# Mutating a nanobody against a YcnI-like domain-containing protein

Target sequence: MNKYLLSAGAFFIGTSAAFAHITLETQEAPVGSTYKAVLRVPHGCEGKATTAVRVQIPEGAISVKPMPKPGWTLQTKKGRYEKSYQLYGEAVTSGVKEVDWSGGSLPDEFYDEFVFRGTLAADLPAGETLYFPVVQECEGAAERWIEIPAAGQDEDALENPAPGLKLLPKK

Starting nanobody (VHH): QVQLQESGGGLVQPGGSLRLSCAASGSILGIILVGWYRQPPGKQREWVATIFGGGTTEYADSVKGRFAISRDNAKNTVYLQMNDLKPEDTAVYYCNAVGNTASSWGQGTQVTVSS

A model of the two together, with the target as the first chain:
Amino acid sequence: MNKYLLSAGAFFIGTSAAFAHITLETQEAPVGSTYKAVLRVPHGCEGKATTAVRVQIPEGAISVKPMPKPGWTLQTKKGRYEKSYQLYGEAVTSGVKEVDWSGGSLPDEFYDEFVFRGTLAADLPAGETLYFPVVQECEGAAERWIEIPAAGQDEDALENPAPGLKLLPKK
Amino acid sequence: QVQLQESGGGLVQPGGSLRLSCAASGSILGIILVGWYRQPPGKQREWVATIFGGGTTEYADSVKGRFAISRDNAKNTVYLQMNDLKPEDTAVYYCNAVGNTASSWGQGTQVTVSS
Repeated sequence: MNKYLLSAGAFFIGTSAAFAHITLETQEAPVGSTYKAVLRVPHGCEGKATTAVRVQIPEGAISVKPMPKPGWTLQTKKGRYEKSYQLYGEAVTSGVKEVDWSGGSLPDEFYDEFVFRGTLAADLPAGETLYFPVVQECEGAAERWIEIPAAGQDEDALENPAPGLKLLPKK
Repeated sequence: QVQLQESGGGLVQPGGSLRLSCAASGSILGIILVGWYRQPPGKQREWVATIFGGGTTEYADSVKGRFAISRDNAKNTVYLQMNDLKPEDTAVYYCNAVGNTASSWGQGTQVTVSS
């Protein structure tokens, strides 16, 4: 809850926002690399336990395999990619587009992580940030980490930013 | 870069219906989700509905059961069907397309619900 905590002044920046957000543990990676995405969930919604974490997989994050989590049901939605990607000499044209962990209970007072692995396509734009929108469901409430800055917009001004991964040049 | 154009706004009486359209053109690769937002007179912009790439939809509590978001991929268009409109639904409605690395906003379409 960062409402009136942000009323302390015109430049009240960062007092509670980083604690509230779902974020990636490793926030940068080279294009063309294998990436282990660890989504950090620091609390629930309005004090209620988290019961689902749903992740949108951006174009160019390919060959995604999510990690099963004890006590949670793991489901995926697969689909065709917009482009054909080359991985180890093979064309990759479809895969996981959404990852859903549901049916569990992560109390607001506890921390946990939700993990998937994939490959960052080599032709992703190095120097930019790749975003993974997340919907966090709680009993009777939700937090939607789905905001992405428009061109020139300060990411720190977003109330509910999507987790971001800075793309580095290929090694 | 994607360009978005909203249409379908207008003046309607309470209880009426409108369908808004958000047509995407230009470089539309990598769009992960499309959302509708609205800005009531004198208030801040607020979230209304989202459709994700896999077809899942979500709605603000104030519009659940009255509004429906949908997508026509062949036309690169997202719709917001608004039924049982109320005076408090009066606002400028914006669509927002969220891509891999940046988002884009339309210019907005006015919806006025008045008797």

The site on the YcnI-like protein combined a nonpolar stretch (Pro58, Pro133, Val135, Ile146, Ile148) with polar and charged strand residues, including Arg54, Gln56, Lys77, Lys97, Glu98 and Arg144. All three CDRs of the starting nanobody touched the target.

All structures and binding outcomes here were predicted by computation, and none was measured. Numbering is sequential along each chain rather than by an antibody scheme. Mutated residues belong to the binder, and each variant was built on and compared with the running best.

## Gly54 to Thr

Gly54 in CDR2 only grazed target Lys77. With Thr there, predicted affinity rose sharply, and the variant became the running best. Thr54 lay against target Lys97 and hydrogen-bonded to Glu98, so the gain probably came from reaching surface that glycine had left unused.

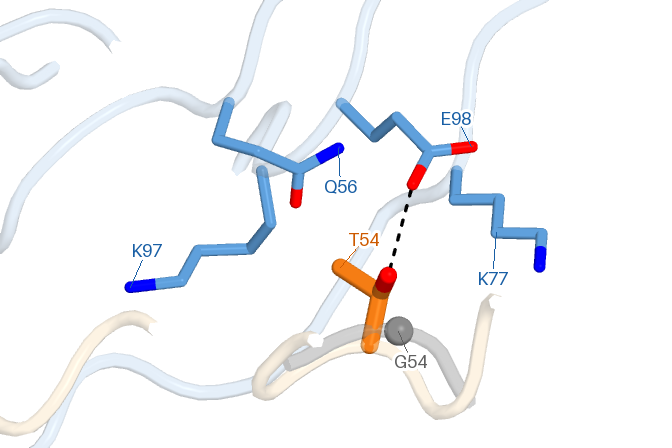
Gly54 to Thr, with the old residue gray, the new one orange, and target Gln56, Lys77, Lys97 and Glu98 blue. Here and below, any dashes link polar atoms that lie close in one sampled model; the text counts only contacts that most of the models share.

## Thr54 to Ser and Ser103 to Asp

Thr54 touched target Lys97 and Glu98, while Ser103 in CDR3 hydrogen-bonded to the target backbone from Ile148 to Ala150. Changing them to Ser and Asp put the variant far behind in the prediction. Ser54 still bonded to Glu98 but left Lys97, and Asp103 rested on Ile148 without the backbone bonds. A charge beside that nonpolar loop may be costly, though neither mutation was tried alone.

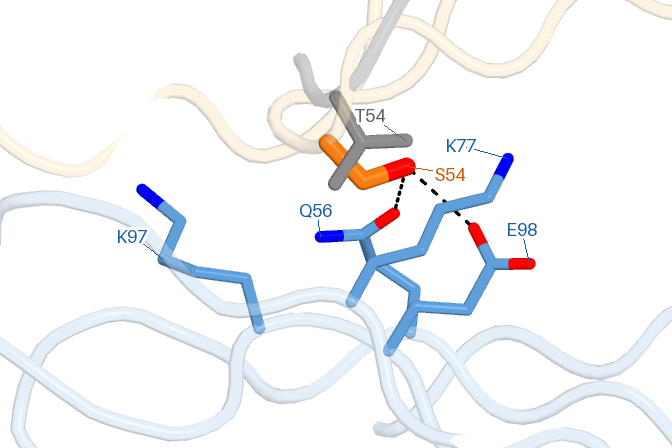
Thr54 to Ser beside target Gln56, Lys77, Lys97 and Glu98.

## Gly30 to His and Glu58 to Ser

The backbone of Gly30 in CDR1 bonded to target Glu82, and Glu58 in CDR2 formed salt bridges with target Arg54 and Arg144. The double mutant was expected to be a much weaker binder. His30 touched target Glu59 and Glu82, but Ser58 hardly reached Arg144. Losing the acid that paired with both arginines seems the likelier cause.

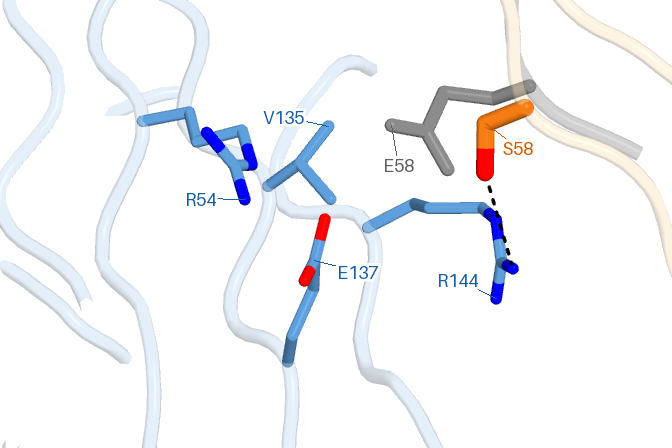
Glu58 to Ser among target Arg54, Val135, Glu137 and Arg144.

## Ile31 to Asp and Ser103 to Thr

Ile31 in CDR1 brushed target Glu82, and Ser103 held the backbone of the target's Ile148 loop. With Asp and Thr in their places, predicted affinity fell steeply. Both new residues made only glancing contacts, and the nanobody shifted, taking its Ile32 off target Gln56 and Pro58. Either mutation could have caused the shift.

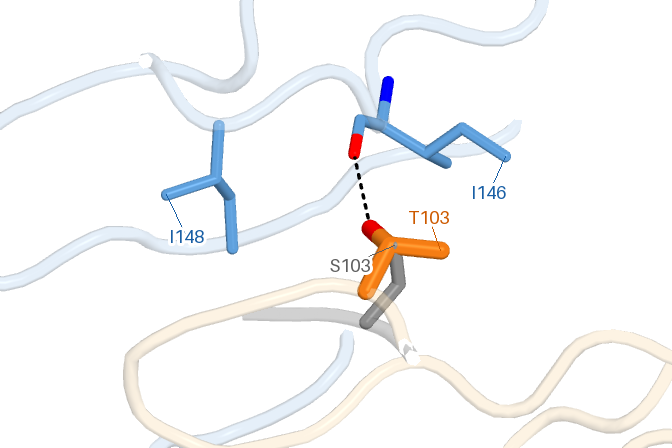
Ser103 to Thr near target Ile146 and Ile148, with the old binder superimposed on the new pose.

## Asn100 to Trp

Asn100 in CDR3 sat against target Glu59 and Leu130, bonding to the Glu59 backbone through its side chain and to Tyr131 through its main chain. Trp came out far behind in the prediction. It reached target Leu124 and Pro125 and kept the Tyr131 bond, but lost Glu59. The added nonpolar contact apparently could not replace a small, well-placed amide.

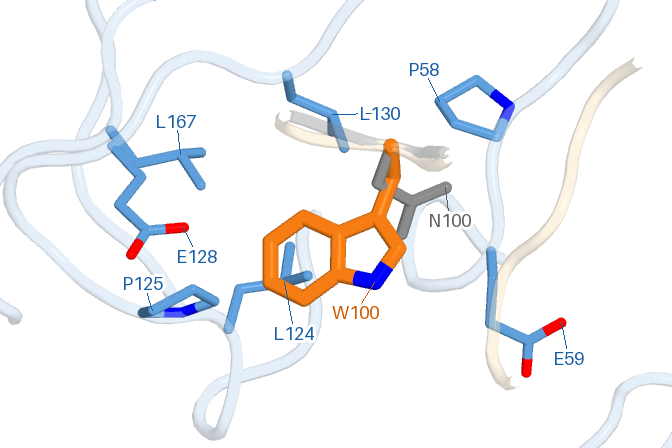
Asn100 to Trp with target Glu59, Leu124, Pro125 and Leu130.

## Thr101 to Gln

Thr101 in CDR3 touched target Glu128 and Thr129, with a hydrogen bond to the former. Predicted affinity fell with Gln, which still lay on Glu128 but lost that bond and the Thr129 contact. The shorter threonine probably held its polar group at a more suitable distance.

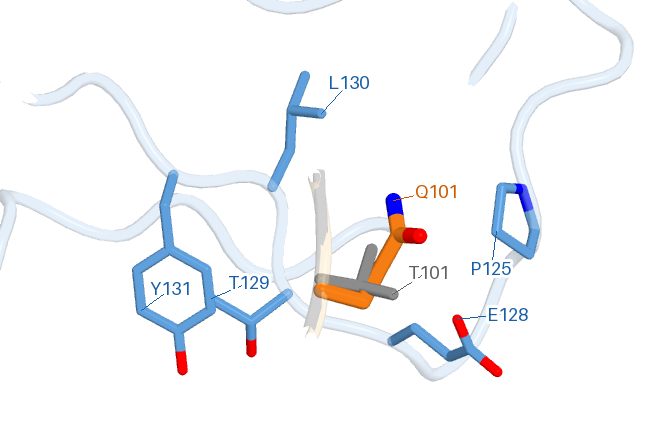
Thr101 to Gln beside target Glu128, Thr129 and Leu130.

## Phe52 to Ile and Ser103 to Glu

Phe52 in CDR2 covered target Gln56, Val135 and Ile146, while Ser103 bonded to the target's Ile148 loop. The variant with Ile and Glu was expected to be a far weaker binder. It could not be placed reliably on the target, so contacts offer no explanation. Removing the ring and adding a charge are both plausible causes.

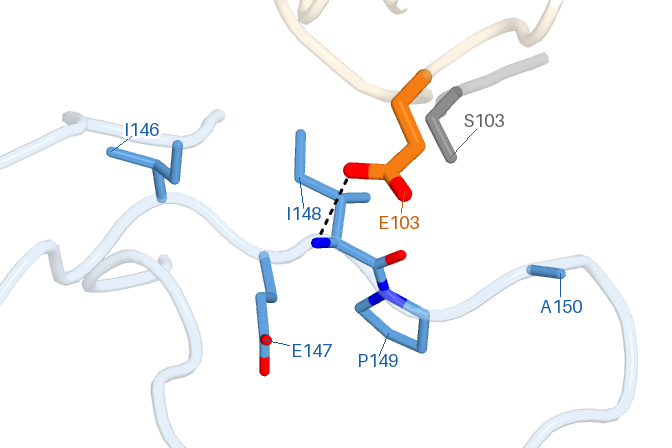
Ser103 to Glu with target residues Ile146 through Ala150.

## Ile32 to Leu and Ser103 to Ile

Ile32 in CDR1 rested on target Gln56, Pro58 and Pro133, and Ser103 still made its backbone bonds. Leu and Ile together came out ahead in the prediction, and both were carried forward. Leu32 kept the same partners, while Ile103 traded the hydrogen bonds for packing against target Ile148 and Ala150. The serine's bonds were evidently dispensable, although the gain cannot be assigned to either mutation.

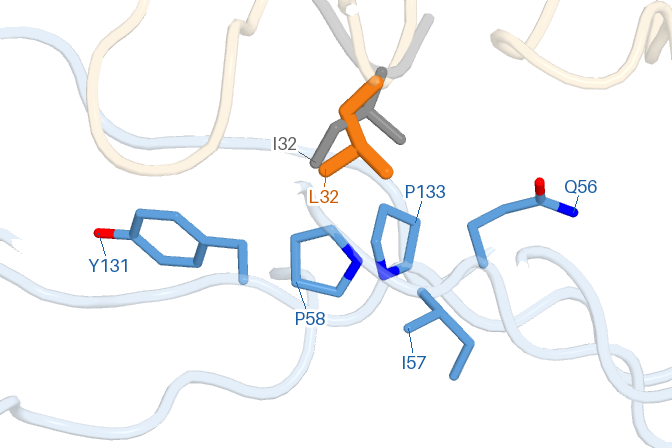
Ile32 to Leu against target Gln56, Pro58 and Pro133.

## Leu33 to Ser and Phe52 to Trp

Leu33 in CDR1 leaned on target Pro133, near the patch under the binder's Phe52. Predicted affinity dropped heavily with Ser and Trp. Ser33 had no lasting contact, and Trp52 touched target Pro133 instead of Val135, while the binder's Leu32 left target Gln56. A larger ring seemingly did not make up for the missing leucine, and may have done harm itself.

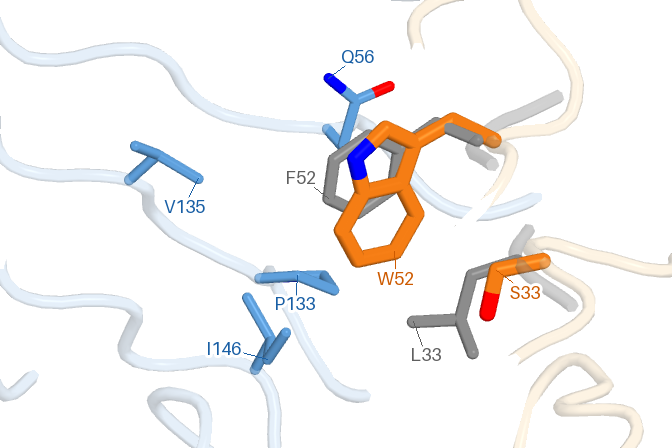
Phe52 to Trp and Leu33 to Ser over target Gln56, Pro133, Val135 and Ile146.

## Gly30 to Thr and Leu33 to Thr

Gly30 now only skimmed target Glu59 and Glu82, and Leu33 touched Pro133. Threonine at both positions left the variant far behind in the prediction. Neither held a contact, and the nanobody moved, pulling its Leu32 off target Gln56, Pro58 and Pro133. These polar, beta-branched residues may have disturbed how CDR1 sat on the prolines.

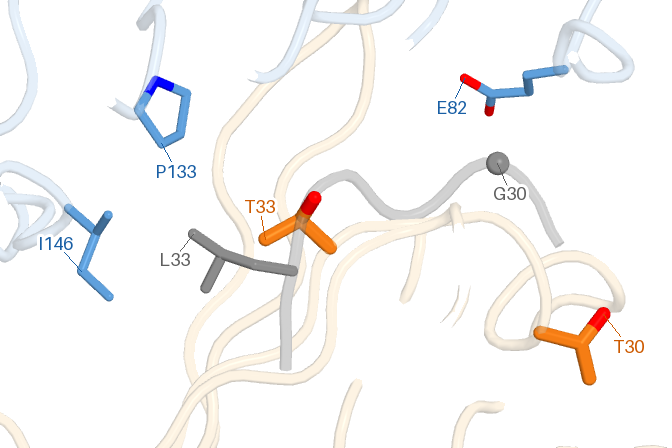
Leu33 to Thr and Gly30 to Thr with target Glu82, Pro133 and Ile146.

## Thr54 to Ile

In the running best, Thr54 hydrogen-bonded to target Gln56 and Glu98 and lay against Lys97. Ile left predicted affinity about level, so Thr stayed. Ile54 nestled against target Lys77, Lys97 and Glu98, suggesting that packing along the carbon stems of these charged residues can stand in for hydrogen bonds.

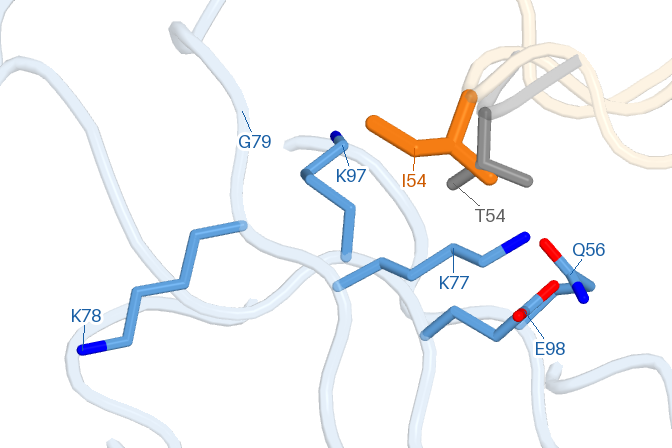
Thr54 to Ile among target Gln56, Lys77, Lys97 and Glu98.

## Leu32 to Val and Thr56 to Lys

Leu32 touched target Gln56, Pro58 and Pro133, and Thr56 in CDR2 bonded to target Lys77 and Glu98. With Val and Lys, the design was expected to bind much more weakly. Val32 kept only the prolines. Lys56 formed a salt bridge with Glu98 but approached target Arg54, and the binder's Thr54 lost its hold on Lys97 and Glu98. Repulsion and a displaced neighbor may have outweighed the new bridge, with Val32 possibly contributing.

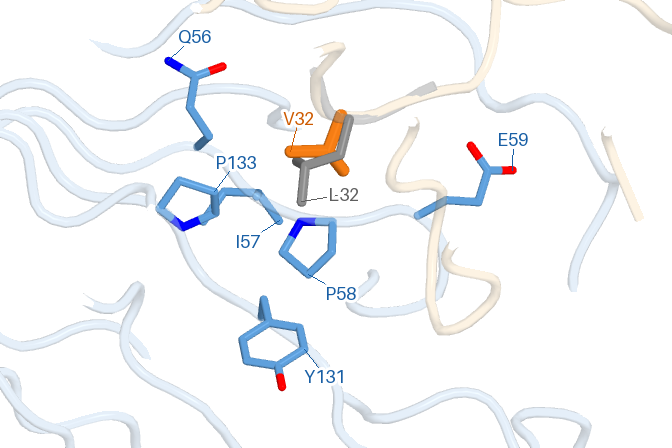
Leu32 to Val near target Gln56, Pro58 and Pro133.

## Leu33 to Ala

Leu33, whose partner was target Pro133, was shortened to Ala with no other change. Predicted affinity fell. Ala33 made no consistent contact, which suggests that this position needs enough nonpolar length to reach the proline. That also fits the Ser33 and Thr33 variants.

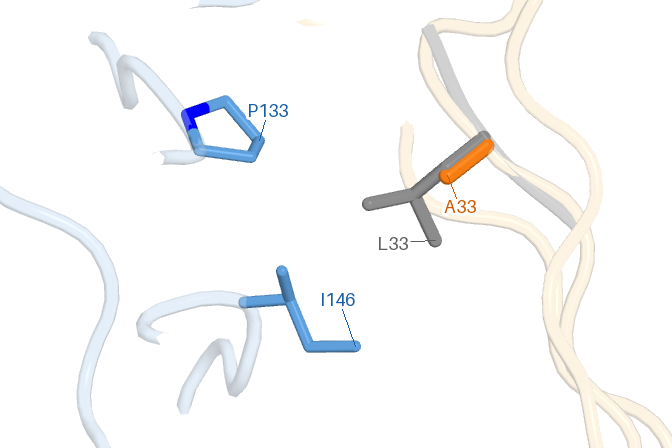
Leu33 to Ala beside target Pro133 and Ile146.

## Ile103 to Val

Ile103 sat against target Ile148 and Ala150. Val roughly tied with it in the prediction and was not kept. The smaller residue touched the same partners, so isoleucine's extra carbon probably added little.

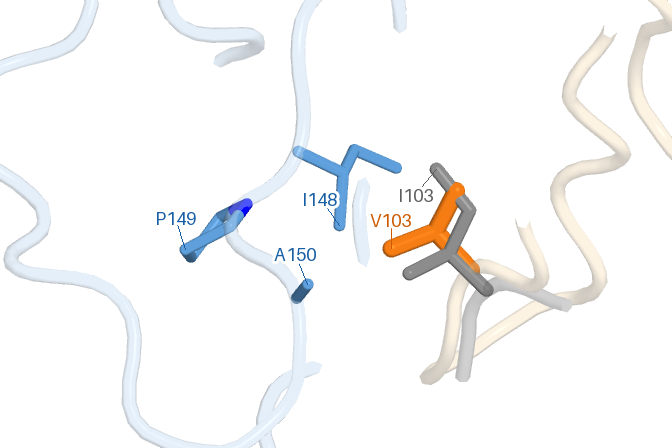
Ile103 to Val alongside target Ile148, Pro149 and Ala150.

## Leu32 to Ile and Phe52 to Leu

Leu32, on target Gln56 and the prolines, reverted to Ile, while Phe52, on target Gln56, Val135 and Ile146, became Leu. Predicted affinity fell sharply, and no dependable binding arrangement emerged. Since Ile32 had been compatible with earlier modelled complexes, suspicion falls mainly on the lost aromatic ring, though there are no contacts to confirm it.

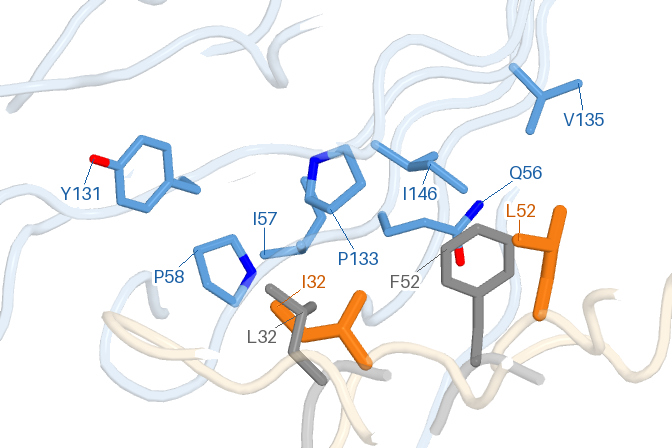
Leu32 to Ile and Phe52 to Leu with target Gln56, Pro58, Pro133, Val135 and Ile146.

## Val98 to Ala and Ile103 to Ala

Both CDR3 residues touched target Ile148, and Ile103 also reached Ala150. The double alanine variant was expected to be a stronger binder and became the running best. Both alanines kept contact with Ile148, and Ala103 regained the main-chain hydrogen bond to target Pro149 that serine had made. Smaller side chains may have let the backbones approach, but their separate effects are unknown.

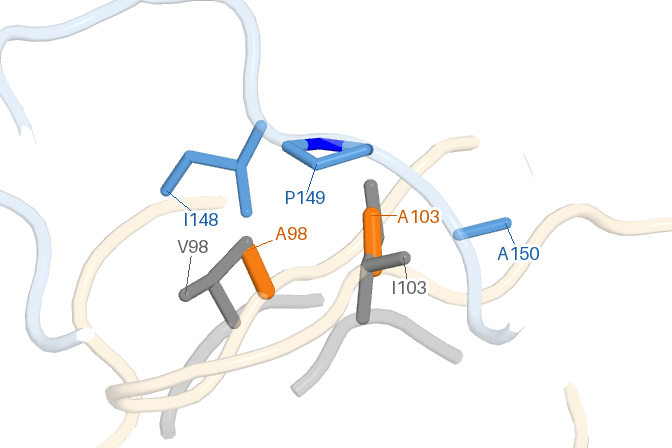
Ile103 to Ala and Val98 to Ala by target Ile148, Pro149 and Ala150.

## Leu32 to Gly and Thr101 to Gln

Leu32 lay on target Pro58 and Pro133, and Thr101 engaged target Glu128 and Thr129. The Gly and Gln variant came out behind in the prediction. Gly32 lost the prolines, Gln101 merely grazed target Ile148, and the binder's Asn100 lost its bond to target Tyr131. New contacts from binder Ala102 to target Ala150 and Ala151 apparently did not compensate.

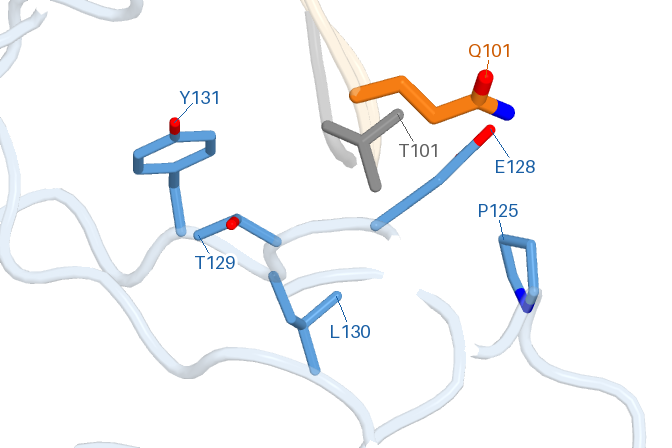
Thr101 to Gln near target Glu128, Thr129 and Tyr131.

## Gly30 to Ser and Gly53 to Gln

Gly30 lightly touched target Glu59 and Glu82, while Gly53 in CDR2 had no regular partner. With Ser and Gln, predicted affinity was essentially unchanged, and the running best stood. Ser30 met Glu59, and Gln53 hydrogen-bonded to target Lys97 and the Ile57 backbone. These added contacts do not explain the tie, though burying polar groups may have cost as much as it gained.

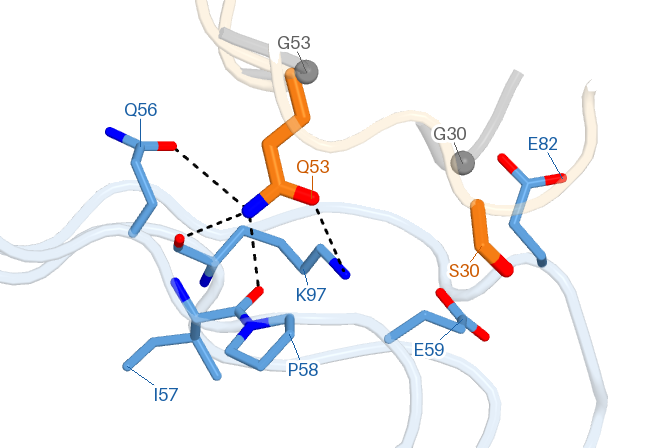
Gly53 to Gln and Gly30 to Ser with target Ile57, Glu59, Glu82 and Lys97.

## The final design and what this target wants

The overall best carried Ile32 to Leu, Gly54 to Thr, Val98 to Ala and Ser103 to Ala. It was expected to be a far stronger binder than the start, with a confidently modelled interface.

Final sequence: QVQLQESGGGLVQPGGSLRLSCAASGSILGILLVGWYRQPPGKQREWVATIFGTGTTEYADSVKGRFAISRDNAKNTVYLQMNDLKPEDTAVYYCNAAGNTAASWGQGTQVTVSS

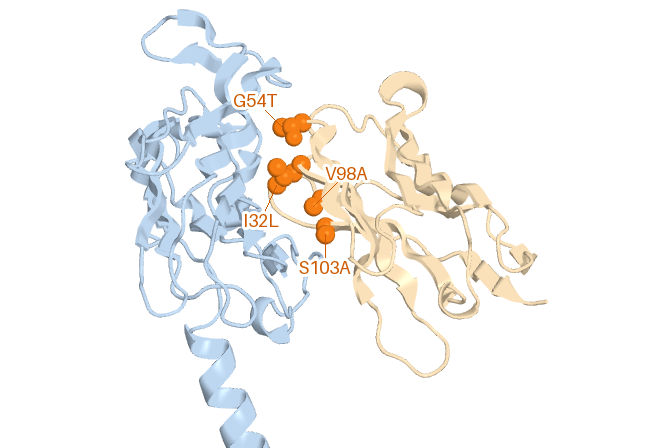
The final complex, with the target pale blue, the binder pale orange and side chains that differ from the start as orange spheres.

The predictions favor a nonpolar center, with binder Leu32 and Leu33 on the target's Pro58 and Pro133 patch, and binder Phe52 over target Val135 and Ile146. Beside it, they favor Thr or Ile at binder position 54 to reach target Lys97 and Glu98, a neutral Thr56, and an acidic Glu58 facing target Arg54 and Arg144. In CDR3, they favor the short polar Asn100 and Thr101 for hydrogen bonding, and small residues at 98 and 103 against target Ile148.

The predictions argue against shortening binder Leu33 or enlarging Asn100 or Thr101. Less certainly, because these changes came in pairs, they also disfavor replacing binder Phe52 or Glu58, shrinking Leu32, or placing Lys at 56 or an acid at 103. Extra contacts did not reliably raise predicted affinity, especially when they displaced existing ones.